The target was an anti-sigma factor antagonist from Streptomyces, or possibly one domain of it: MTEETSWLGGTAPDWPGGRAQNCVRVSECAEPGAWVVKVEGALDMDSMDPFAQALMAAAHRMPRVVVDASGVIFADSMFLNLLLRVRPETHVVVAAPRPNLRRLLELTGVDRVLDVCETVSDALS

The starting binder was a nanobody: QVQLVESGGGLVQPGGSLRLSCAASGFTLSGAIQSWVRQAPGEGFEWVSSIFVDGIIFDGDSAKGRFTTSRDDAKNTLYLQMSNLQPEDTGVYYCATISGYRRRHLEDSWGQGTQVTVSS

Co-folded model of the target and the binder:
């Protein structure tokens, strides 16, 4: 708490990769009755597209989409809006959010309008 | 200097209405998410509603059908219109703004709260 800094800087987090900041990695895995979309990195307006495309495609095809958030180091309101946008189309479950993302989900109420699990395994059962 | 100031609380009878305001200074509300959160006497915090940057609103179970959240960007003010208030709605109502952050820490700012008392 005492190490909090300016909230509205708008810059990418400390992410390796030289001048190509905002390295976001998306990987996908099929499971029985579900599609797992893992996303890693800092998610904002500039880096959201690969995740958004994977999520929306999965939502059209699968009755359950598990977002493995274990690698999400930062997310803003655009990430939350995207989850809520696909919520009517599929059963969206957010799995393994790190503490700062979990706090964001709690303070915004998103954890009350979609399912949040501690592990991907829980989200699949 | 980020500051949120709630106002509009008071004492009302069951079935009554109140309009809470949350005026922001030192930053612009439209660039962040805002939430209304309440705390009843002797209890923890309860999420009431949120308004997102794009204006989409999500309501908690206690708010559905009775409370309306809005944001006036020109006045930089968040509102909670409360109707059909019941004794269970008694508590301190806070507004909070939640924004992006540096160094991977969530940043939130809270007002001091405004008391709503429903009794009689």
């Amino acid at each position: 708490m005492t190490e909090e800094t300016s909230w509205l800087g708008g810059t990418a987090p400390d992410w390796p990769g030289g001048r190509a900041q905002n390295c976001v990695r998306v990987s996908e895995c099929a499971e029985p009755g579900a599609w797992v979309v893992k996303v890693e990195g800092a998610l904002d307006m500039d880096s959201m597209d690969p995740f958004a495309q994977a999520l929306m495609a999965a939502a059209h095809r699968m009755p359950r989409v598990v977002v493995d958030a274990s690698g999400v180091i930062f997310a803003d309101s655009m990430f939350l809006n995207l989850l809520l946008r696909v919520r009517p189309e599929t059963h969206v479950v957010v799995a393994a959010p790190r503490p700062n993302l979990r706090r964001l989900l709690e303070l915004t109420g998103v954890d009350r309008v979609l399912d949040v699990c501690e592990t991907v395994s829980d989200a699949l059962s | 200097q980020v500051q949120l100031v709630e106002s509009g609380g008071g004492l009302v009878q069951p079935g009554g209405s109140l309009r809470l305001s949350c005026a922001a200074s030192g930053f612009t509300l439209s660039g962040a998410i805002q939430s209304w959160v309440r705390q009843a006497p002797g209890e923890g915090f309860e999420w009431v509603s949120s308004i997102f940057v794009d204006g989409i609103i999500f309501d908690g179970d206690s708010a559905k059908g009775r409370f309306t959240t809005s944001r006036d960007d020109a006045k930089n003010t968040l509102y909670l219109q409360m109707s059909n208030l019941q004794p269970e709605d008694t508590g301190v109502y806070y507004c909070a703004t939640i924004s992006g952050y540096r160094r991977r820490h969530l940043e939130d700012s809270w007002g001091q709260g405004t008391q709503v008392t429903v009794s009689s």

The site comprised two helical stretches of the target, roughly Ser77 to Arg87 and Asn100 to Val113, and the loop carrying Ile73 and Phe74. At the start, the binder's CDR2 covered target Leu80, Leu84, Val110 and Val113, while binder Ser35 and Ser50 hydrogen-bonded to the backbone of target Leu107 and Thr108, respectively. CDR3 reached from target Leu107 to the loop.

All structures and outcomes described here were predicted computationally, and none was measured in an experiment. Each step introduced mutations into the best binder so far, called the parent.

## Step 1: Positions 52, 104 and 107

Phe52Gly + Arg104Thr + Glu107Ile removed a CDR2 ring lying against target Leu80, Leu84 and Val110, a CDR3 arginine contacting target Ile73 and Asn100, and a glutamate with no steady partner. The combination was predicted to be neutral and was not kept. The pose shifted, and new contacts from binder Ile33 and Val53 around target Leu80 may have offset the missing ring.

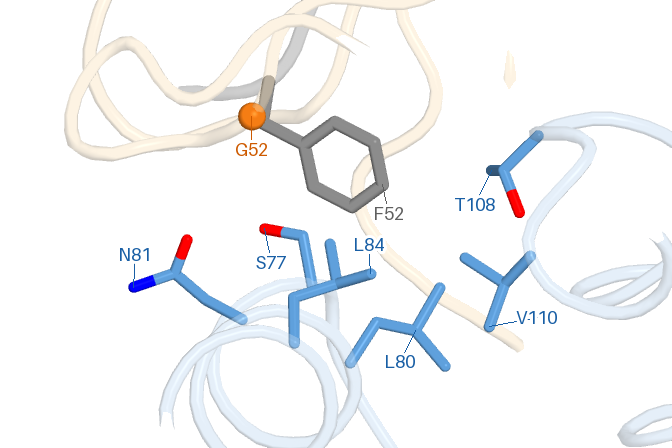
Phe52Gly, with the old side chain in gray, the new residue in orange and target residues, including Leu80, Leu84 and Val110, in blue. Throughout, dashed lines are the polar contacts of just the one model drawn; some don't hold up in repeat predictions, and the text doesn't count them.

## Step 2: All three CDRs

In Ser35Pro + Asp54Gln + Gly100Ser, the serine and aspartate had hydrogen-bonded to target Leu107 and Asn81, and the glycine had grazed target Phe74. Predicted affinity hardly moved, so the parent stayed. Both bonds disappeared in a shifted pose, perhaps balanced by the proline resting on target Leu107.

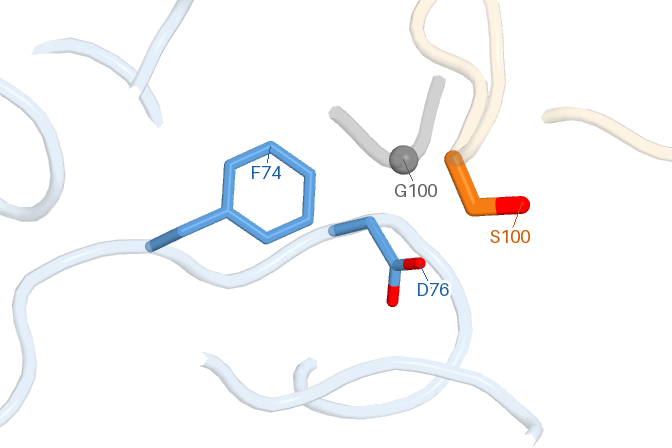
Gly100Ser near target Phe74 and Asp76, with the parent overlaid on the new pose.

## Step 3: Positions 103 and 109

Arg103Lys + Ser109Asn altered two CDR3 residues that lacked stable target contacts. The modelled interaction was about as strong as before, and the parent was retained. Although the pose shifted, neither replacement engaged the target.

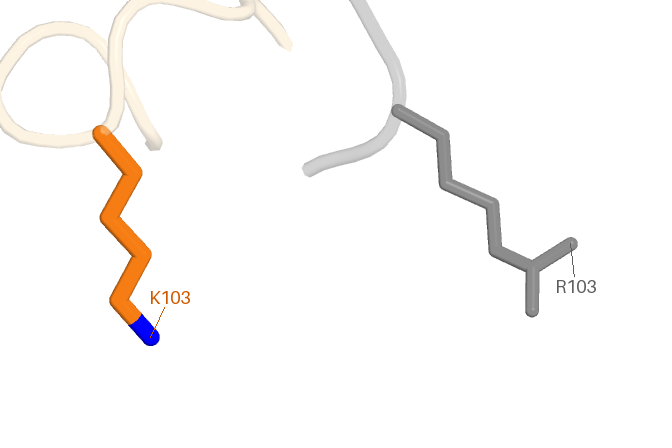
Arg103Lys, with the parent overlaid on the new pose and no target residue near enough to draw.

## Step 4: Positions 101 and 102

Tyr101Met + Arg102Ser replaced a CDR3 tyrosine resting on target Phe74 and its unengaged neighbour. Predicted affinity rose sharply, and this design became the parent.

In a new pose, binder Met101 lay among target Val72, Ile73, Phe74, Asn100, Leu101 and Leu104, while binder Ser102 met target Phe74 and Asn100. The backbones of binder residues 99, 101 and 103 hydrogen-bonded to those of target Ser77, Ala75 and Ile73, respectively. Flexible methionine probably entered a hydrophobic recess that tyrosine could not, drawing the backbones together, although the two mutations were not tested apart.

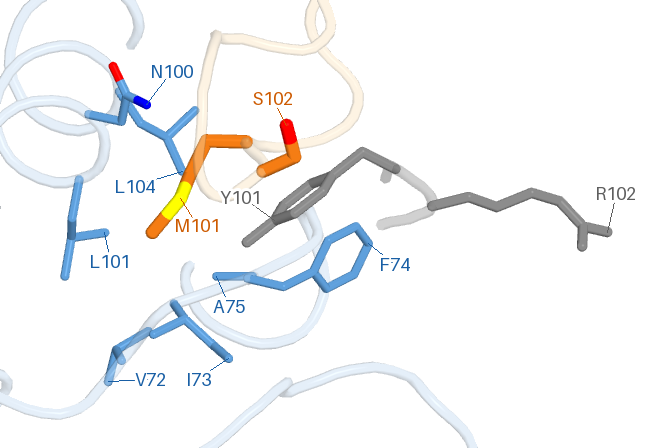
Tyr101Met + Arg102Ser among target Ile73, Phe74, Leu101 and Leu104, with the parent overlaid on the new pose.

## Step 5: Positions 98, 100 and 103

Before Ile98Leu + Gly100Asp + Arg103Met, the isoleucine touched target Leu107 and Thr108, the glycine skimmed target Asp76, and the arginine's backbone bonded to target Ile73 and Asn100. The modelled interaction became much weaker. The new aspartate sat beside target Asp76, and the shifted pose lost backbone bonds to target Ser77 and Ile73, suggesting that charge repulsion helped displace CDR3.

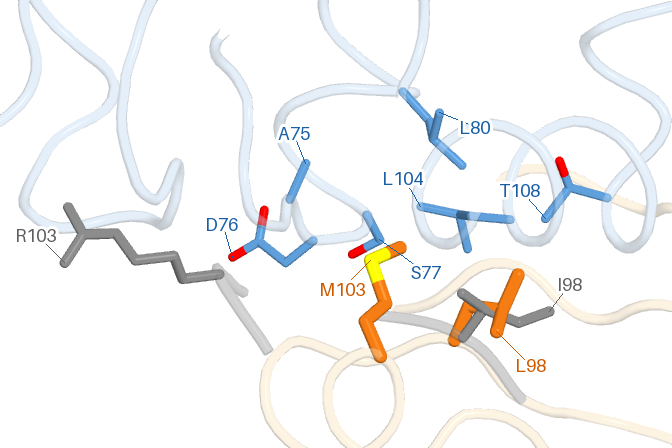
Arg103Met and Ile98Leu near target Ala75, Leu104 and Thr108, with the parent overlaid on the new pose.

## Step 6: Positions 106 and 108

Leu106Ser + Asp108Lys changed a leucine lying on target Arg103 and Leu104 and an aspartate touching target Leu107. The pair was predicted to impair binding severely. Neither new residue held a contact, and CDR3 lost hydrogen bonds to target Ile73 and Asn100. A small polar serine may have deprived the loop of hydrophobic support.

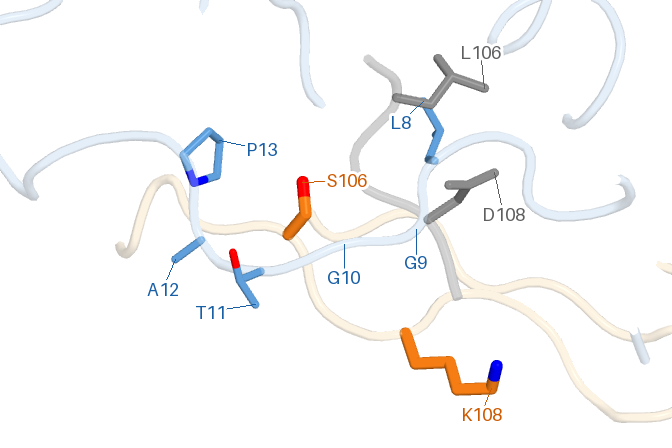
Leu106Ser + Asp108Lys with target Leu8 to Pro13, the parent overlaid on the new pose.

## Step 7: Positions 100, 104 and 105

Gly100Ala + Arg104Asn + His105Tyr involved only glancing contacts, the glycine's around target Asp76 and the others' around target Asn100. Predicted affinity fell steeply. The alanine pressed against target Phe74 and Asp76, where space may have been tight, but the modest contact changes did not clearly explain so large a loss.

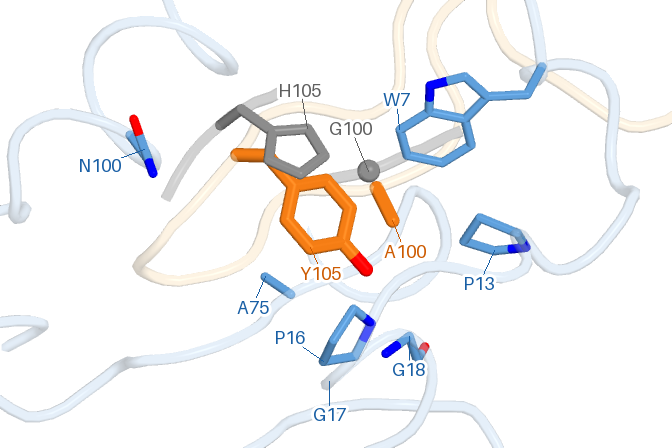
Gly100Ala and His105Tyr near target Pro16, Ala75 and Asn100, with the parent overlaid on the new pose.

## Step 8: Positions 35, 50 and 52

Ser35Met + Ser50Thr + Phe52Ser replaced the serines bonded to target Leu107 and Thr108 and the ring covering target Leu84 and Val110. This set was expected to hurt binding. Threonine preserved its bond, methionine traded one for packing, and the new serine bonded to target Asn81. Since changes at binder positions 35 and 52 had been tolerated earlier, the cost may have depended on the combination or the newer pose.

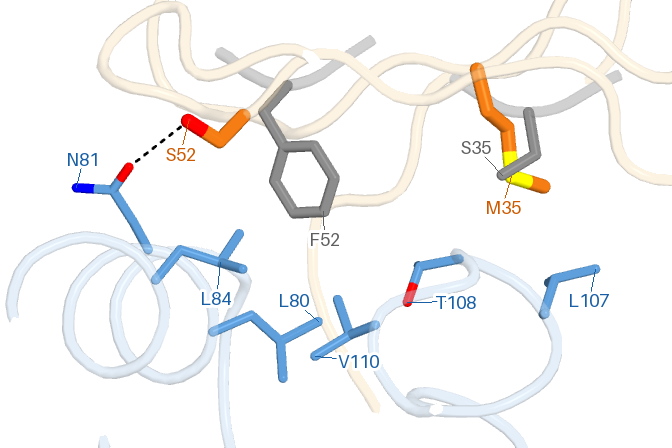
Phe52Ser and Ser35Met near target Asn81, Leu84 and Leu107.

## Step 9: Positions 101, 104 and 105

Met101Ile + Arg104Asp + His105Gly exchanged the methionine in the recess and two residues brushing target Asn100. Predicted affinity was essentially unchanged, and the parent stayed. Isoleucine kept most of the packing and the backbone bond to target Ala75, suggesting that another aliphatic residue of similar size could serve.

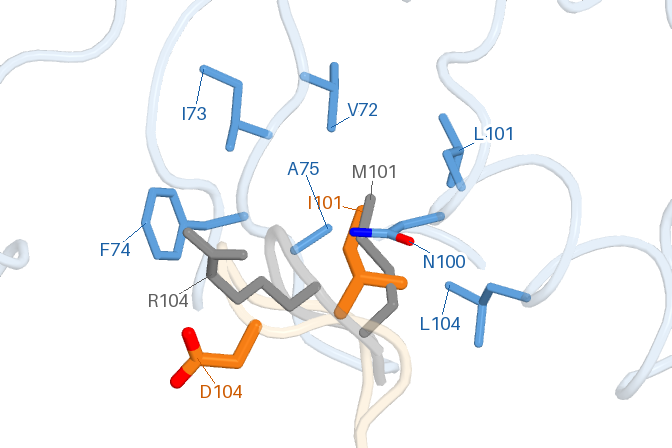
Met101Ile and Arg104Asp with target Phe74, Ala75, Asn100 and Leu104.

## Step 10: Positions 33, 101 and 103

Ile33Val + Met101Val + Arg103Lys altered a CDR1 contact with target Ser77, Leu80 and Thr108, the methionine in the recess, and the arginine bonded to target Ile73 and Asn100. The result was predicted to be strongly deleterious. Binder Val33 reached only target Thr108, binder Val101 missed target Val72 to Phe74, and the lysine lacked the arginine's backbone bonds. Valine may have been too short to fill the recess.

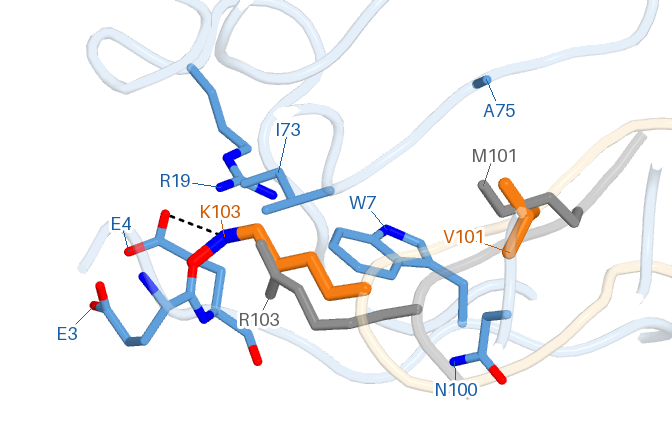
Met101Val and Arg103Lys near target Trp7, Ile73, Ala75 and Asn100.

## Step 11: Positions 53, 103 and 105

Val53Ile + Arg103Pro + His105Gly changed the same arginine, a CDR2 valine grazing target Ser77 and Asn81, and a histidine grazing target Asn100. The modelled interaction grew stronger, and all three mutations were carried forward. Proline lay against target Ile73 and kept the backbone bond to target Asn100, while binder Leu106 gained contact with target Leu107. Proline cannot donate a backbone hydrogen bond, but its rigidity may have steadied the loop.

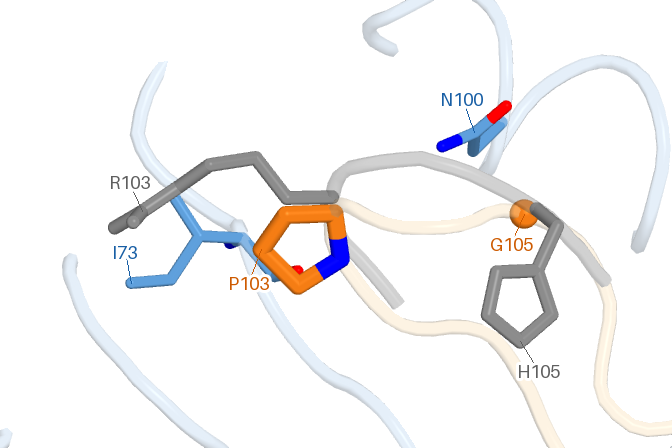
Arg103Pro and His105Gly beside target Ile73 and Asn100, with the parent overlaid on the new pose.

## Step 12: Positions 58, 102 and 108

In Phe58Val + Ser102Thr + Asp108Glu, the ring had covered target Leu84 and Val113, the serine had met target Phe74 and Asn100, and the aspartate target Leu107. The set was predicted to be neutral and was dropped. Threonine behaved like serine, while valine lost target Leu84. Binder Ile56 took up that contact and the glutamate formed a salt bridge with target Arg103, possibly compensating.

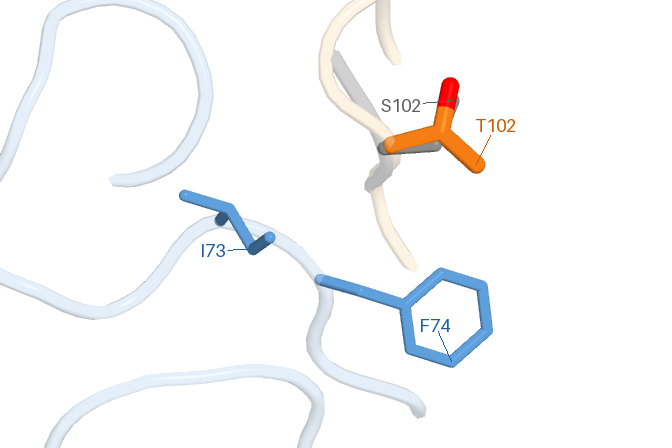
Ser102Thr beside target Ile73 and Phe74.

## Step 13: Positions 99, 100 and 108

Ser99Gly + Gly100Arg + Asp108Asn affected the serine bonded to target Ser77, the glycine near target Asp76 and the aspartate on target Leu107. Predicted affinity fell. The arginine reached target Phe74, but the backbone bond to target Ser77 was lost, perhaps because added flexibility beside added bulk unsettled this segment.

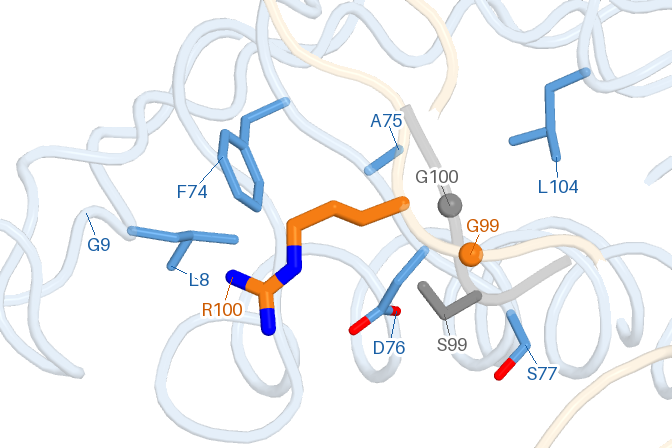
Gly100Arg and Ser99Gly near target Phe74, Asp76 and Ser77.

## Step 14: Positions 27, 52 and 99

Phe27Tyr + Phe52Trp + Ser99Gly changed an unengaged CDR1 residue, the ring on target Leu80, Leu84 and Val110, and again the serine bonded to target Ser77. A much weaker modelled interaction followed. Tryptophan added target Asn81 to its contacts, but the backbone bond vanished and binder Ile33 left target Leu80. Both losses also occurred in step 13, implicating the shared Ser99Gly without isolating it.

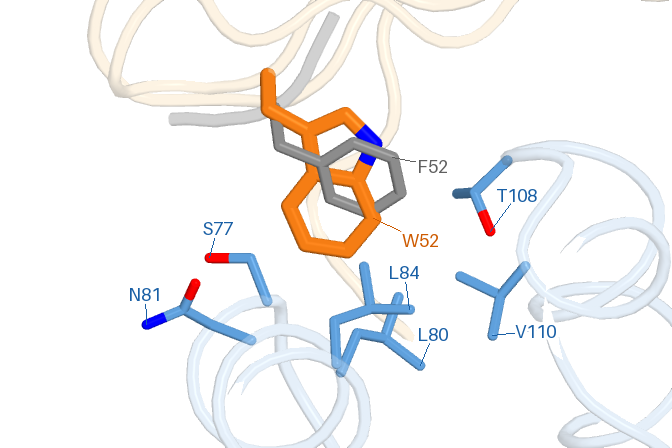
Phe52Trp among target Leu80, Asn81, Leu84 and Val110.

## Step 15: Positions 50 and 53

Ser50Val + Ile53Arg replaced the serine bonded to the backbone of target Thr108 and an isoleucine skimming target Ser77 and Asn81. The pair was expected to hurt binding greatly. Valine touched target Thr108 without bonding, and arginine reached target Met78. Losing the hydroxyl plausibly left a target backbone group unsatisfied, though the new charge may also have mattered.

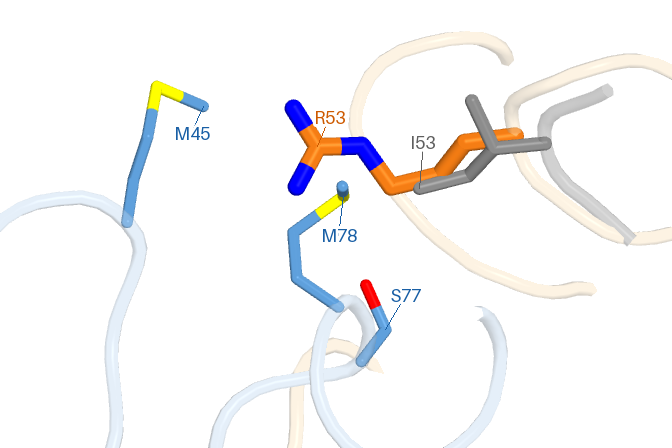
Ile53Arg near target Met45, Ser77 and Met78.

## Step 16: Positions 35, 105 and 109

Ser35Gln + Gly105Leu + Ser109Asn enlarged the serine bonded to target Leu107 and two residues brushing target Asn100 and Thr5. Predicted affinity fell markedly. The binder could not be placed reliably on the target, so contacts offered no explanation.

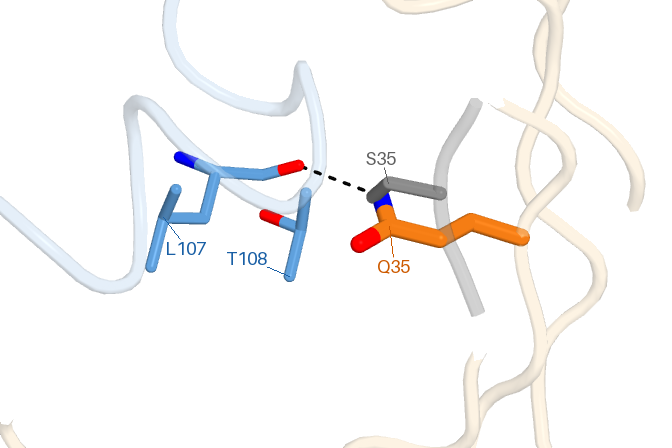
Ser35Gln with target Leu107 and Thr108.

## Step 17: Positions 102, 106 and 109

Ser102Trp + Leu106Ile + Ser109Thr altered the serine at target Phe74 and Asn100, the leucine on target Arg103, Leu104 and Leu107, and the serine near target Thr5. These mutations were predicted to impair binding substantially. The main contacts survived, apart from that of binder Asp108 with target Leu107, leaving the decline largely unexplained.

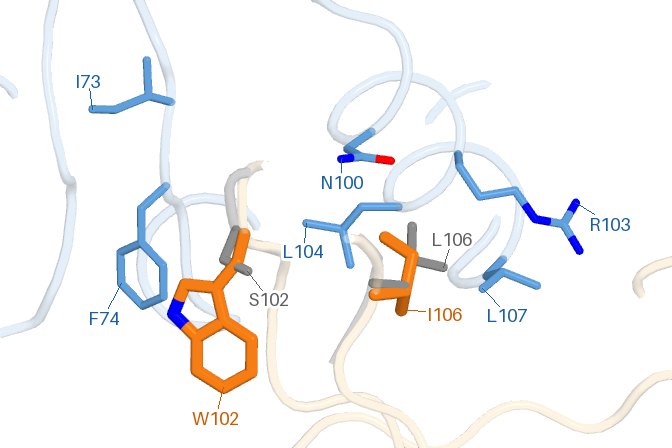
Leu106Ile and Ser102Trp near target Phe74, Asn100, Arg103 and Leu107.

## Step 18: Positions 33, 99 and 106

Ile33Val + Ser99Lys + Leu106Val changed the isoleucine on target Ser77, Leu80 and Thr108, the serine bonded to target Ser77, and the leucine on target Arg103, Leu104 and Leu107. The set was predicted to improve binding and was kept. Lysine preserved the backbone bond and binder Val106 kept the leucine's partners. Binder Val33 touched only target Thr108, while binder Phe52 and Ile53 settled against target Thr108 and Ser77, respectively. Subtle repacking may explain the gain, but no single mutation could be credited.

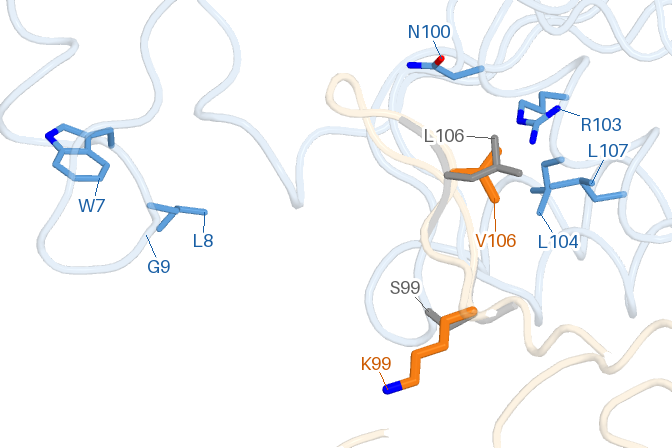
Leu106Val and Ser99Lys with target residues including Arg103, Leu104 and Leu107.

## The final design and what the target favored

Step 18 gave the best design overall: QVQLVESGGGLVQPGGSLRLSCAASGFTLSGAVQSWVRQAPGEGFEWVSSIFIDGIIFDGDSAKGRFTTSRDDAKNTLYLQMSNLQPEDTGVYYCATIKGMSPRGVEDSWGQGTQVTVSS

It carried Ile33Val + Val53Ile + Ser99Lys + Tyr101Met + Arg102Ser + Arg103Pro + His105Gly + Leu106Val. Its interface was modelled with confidence, and its predicted affinity was far above that of the starting nanobody.

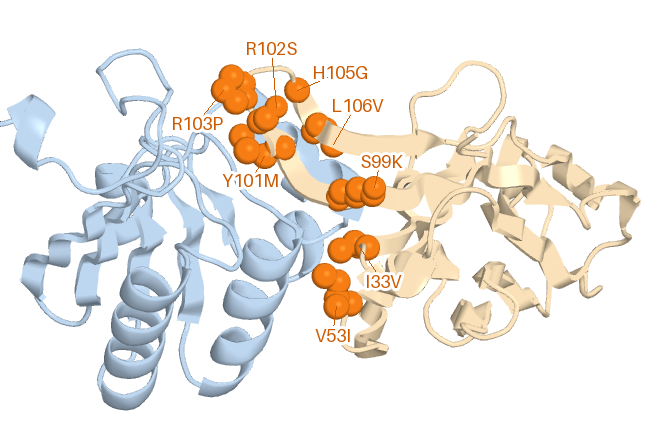
The final complex, with the target in pale blue, the binder in pale orange and side chains that differ from the start as orange spheres.

The predictions favored a CDR3 lying close along the target loop, with backbone bonds to target Ala75, Ser77 and Asn100. They preferred methionine or isoleucine at binder position 101, in the recess between target Phe74 and Leu104. Around it, the best binders had serine or lysine at 99, glycine at 100, serine or threonine at 102, proline at 103, and leucine or valine at 106 against the target helix.

Elsewhere, the favored binders kept small hydroxyl side chains at 35 and 50 for the backbone of target Leu107 and Thr108, flanked by binder Trp47 and Trp110. Binder Phe52 and Phe58 covered the hydrophobic surface around target Leu84, although each was replaced in one neutral combination.

Once CDR3 had adopted this pose, the predictions disfavored binders with glycine at 99, a side chain at 100 (including an acid beside target Asp76), valine at 50 or 101, serine at 106, a long side chain at 35, or tryptophan at 52 or 102. Each of these arrived with other mutations, so their individual effects remained inferences.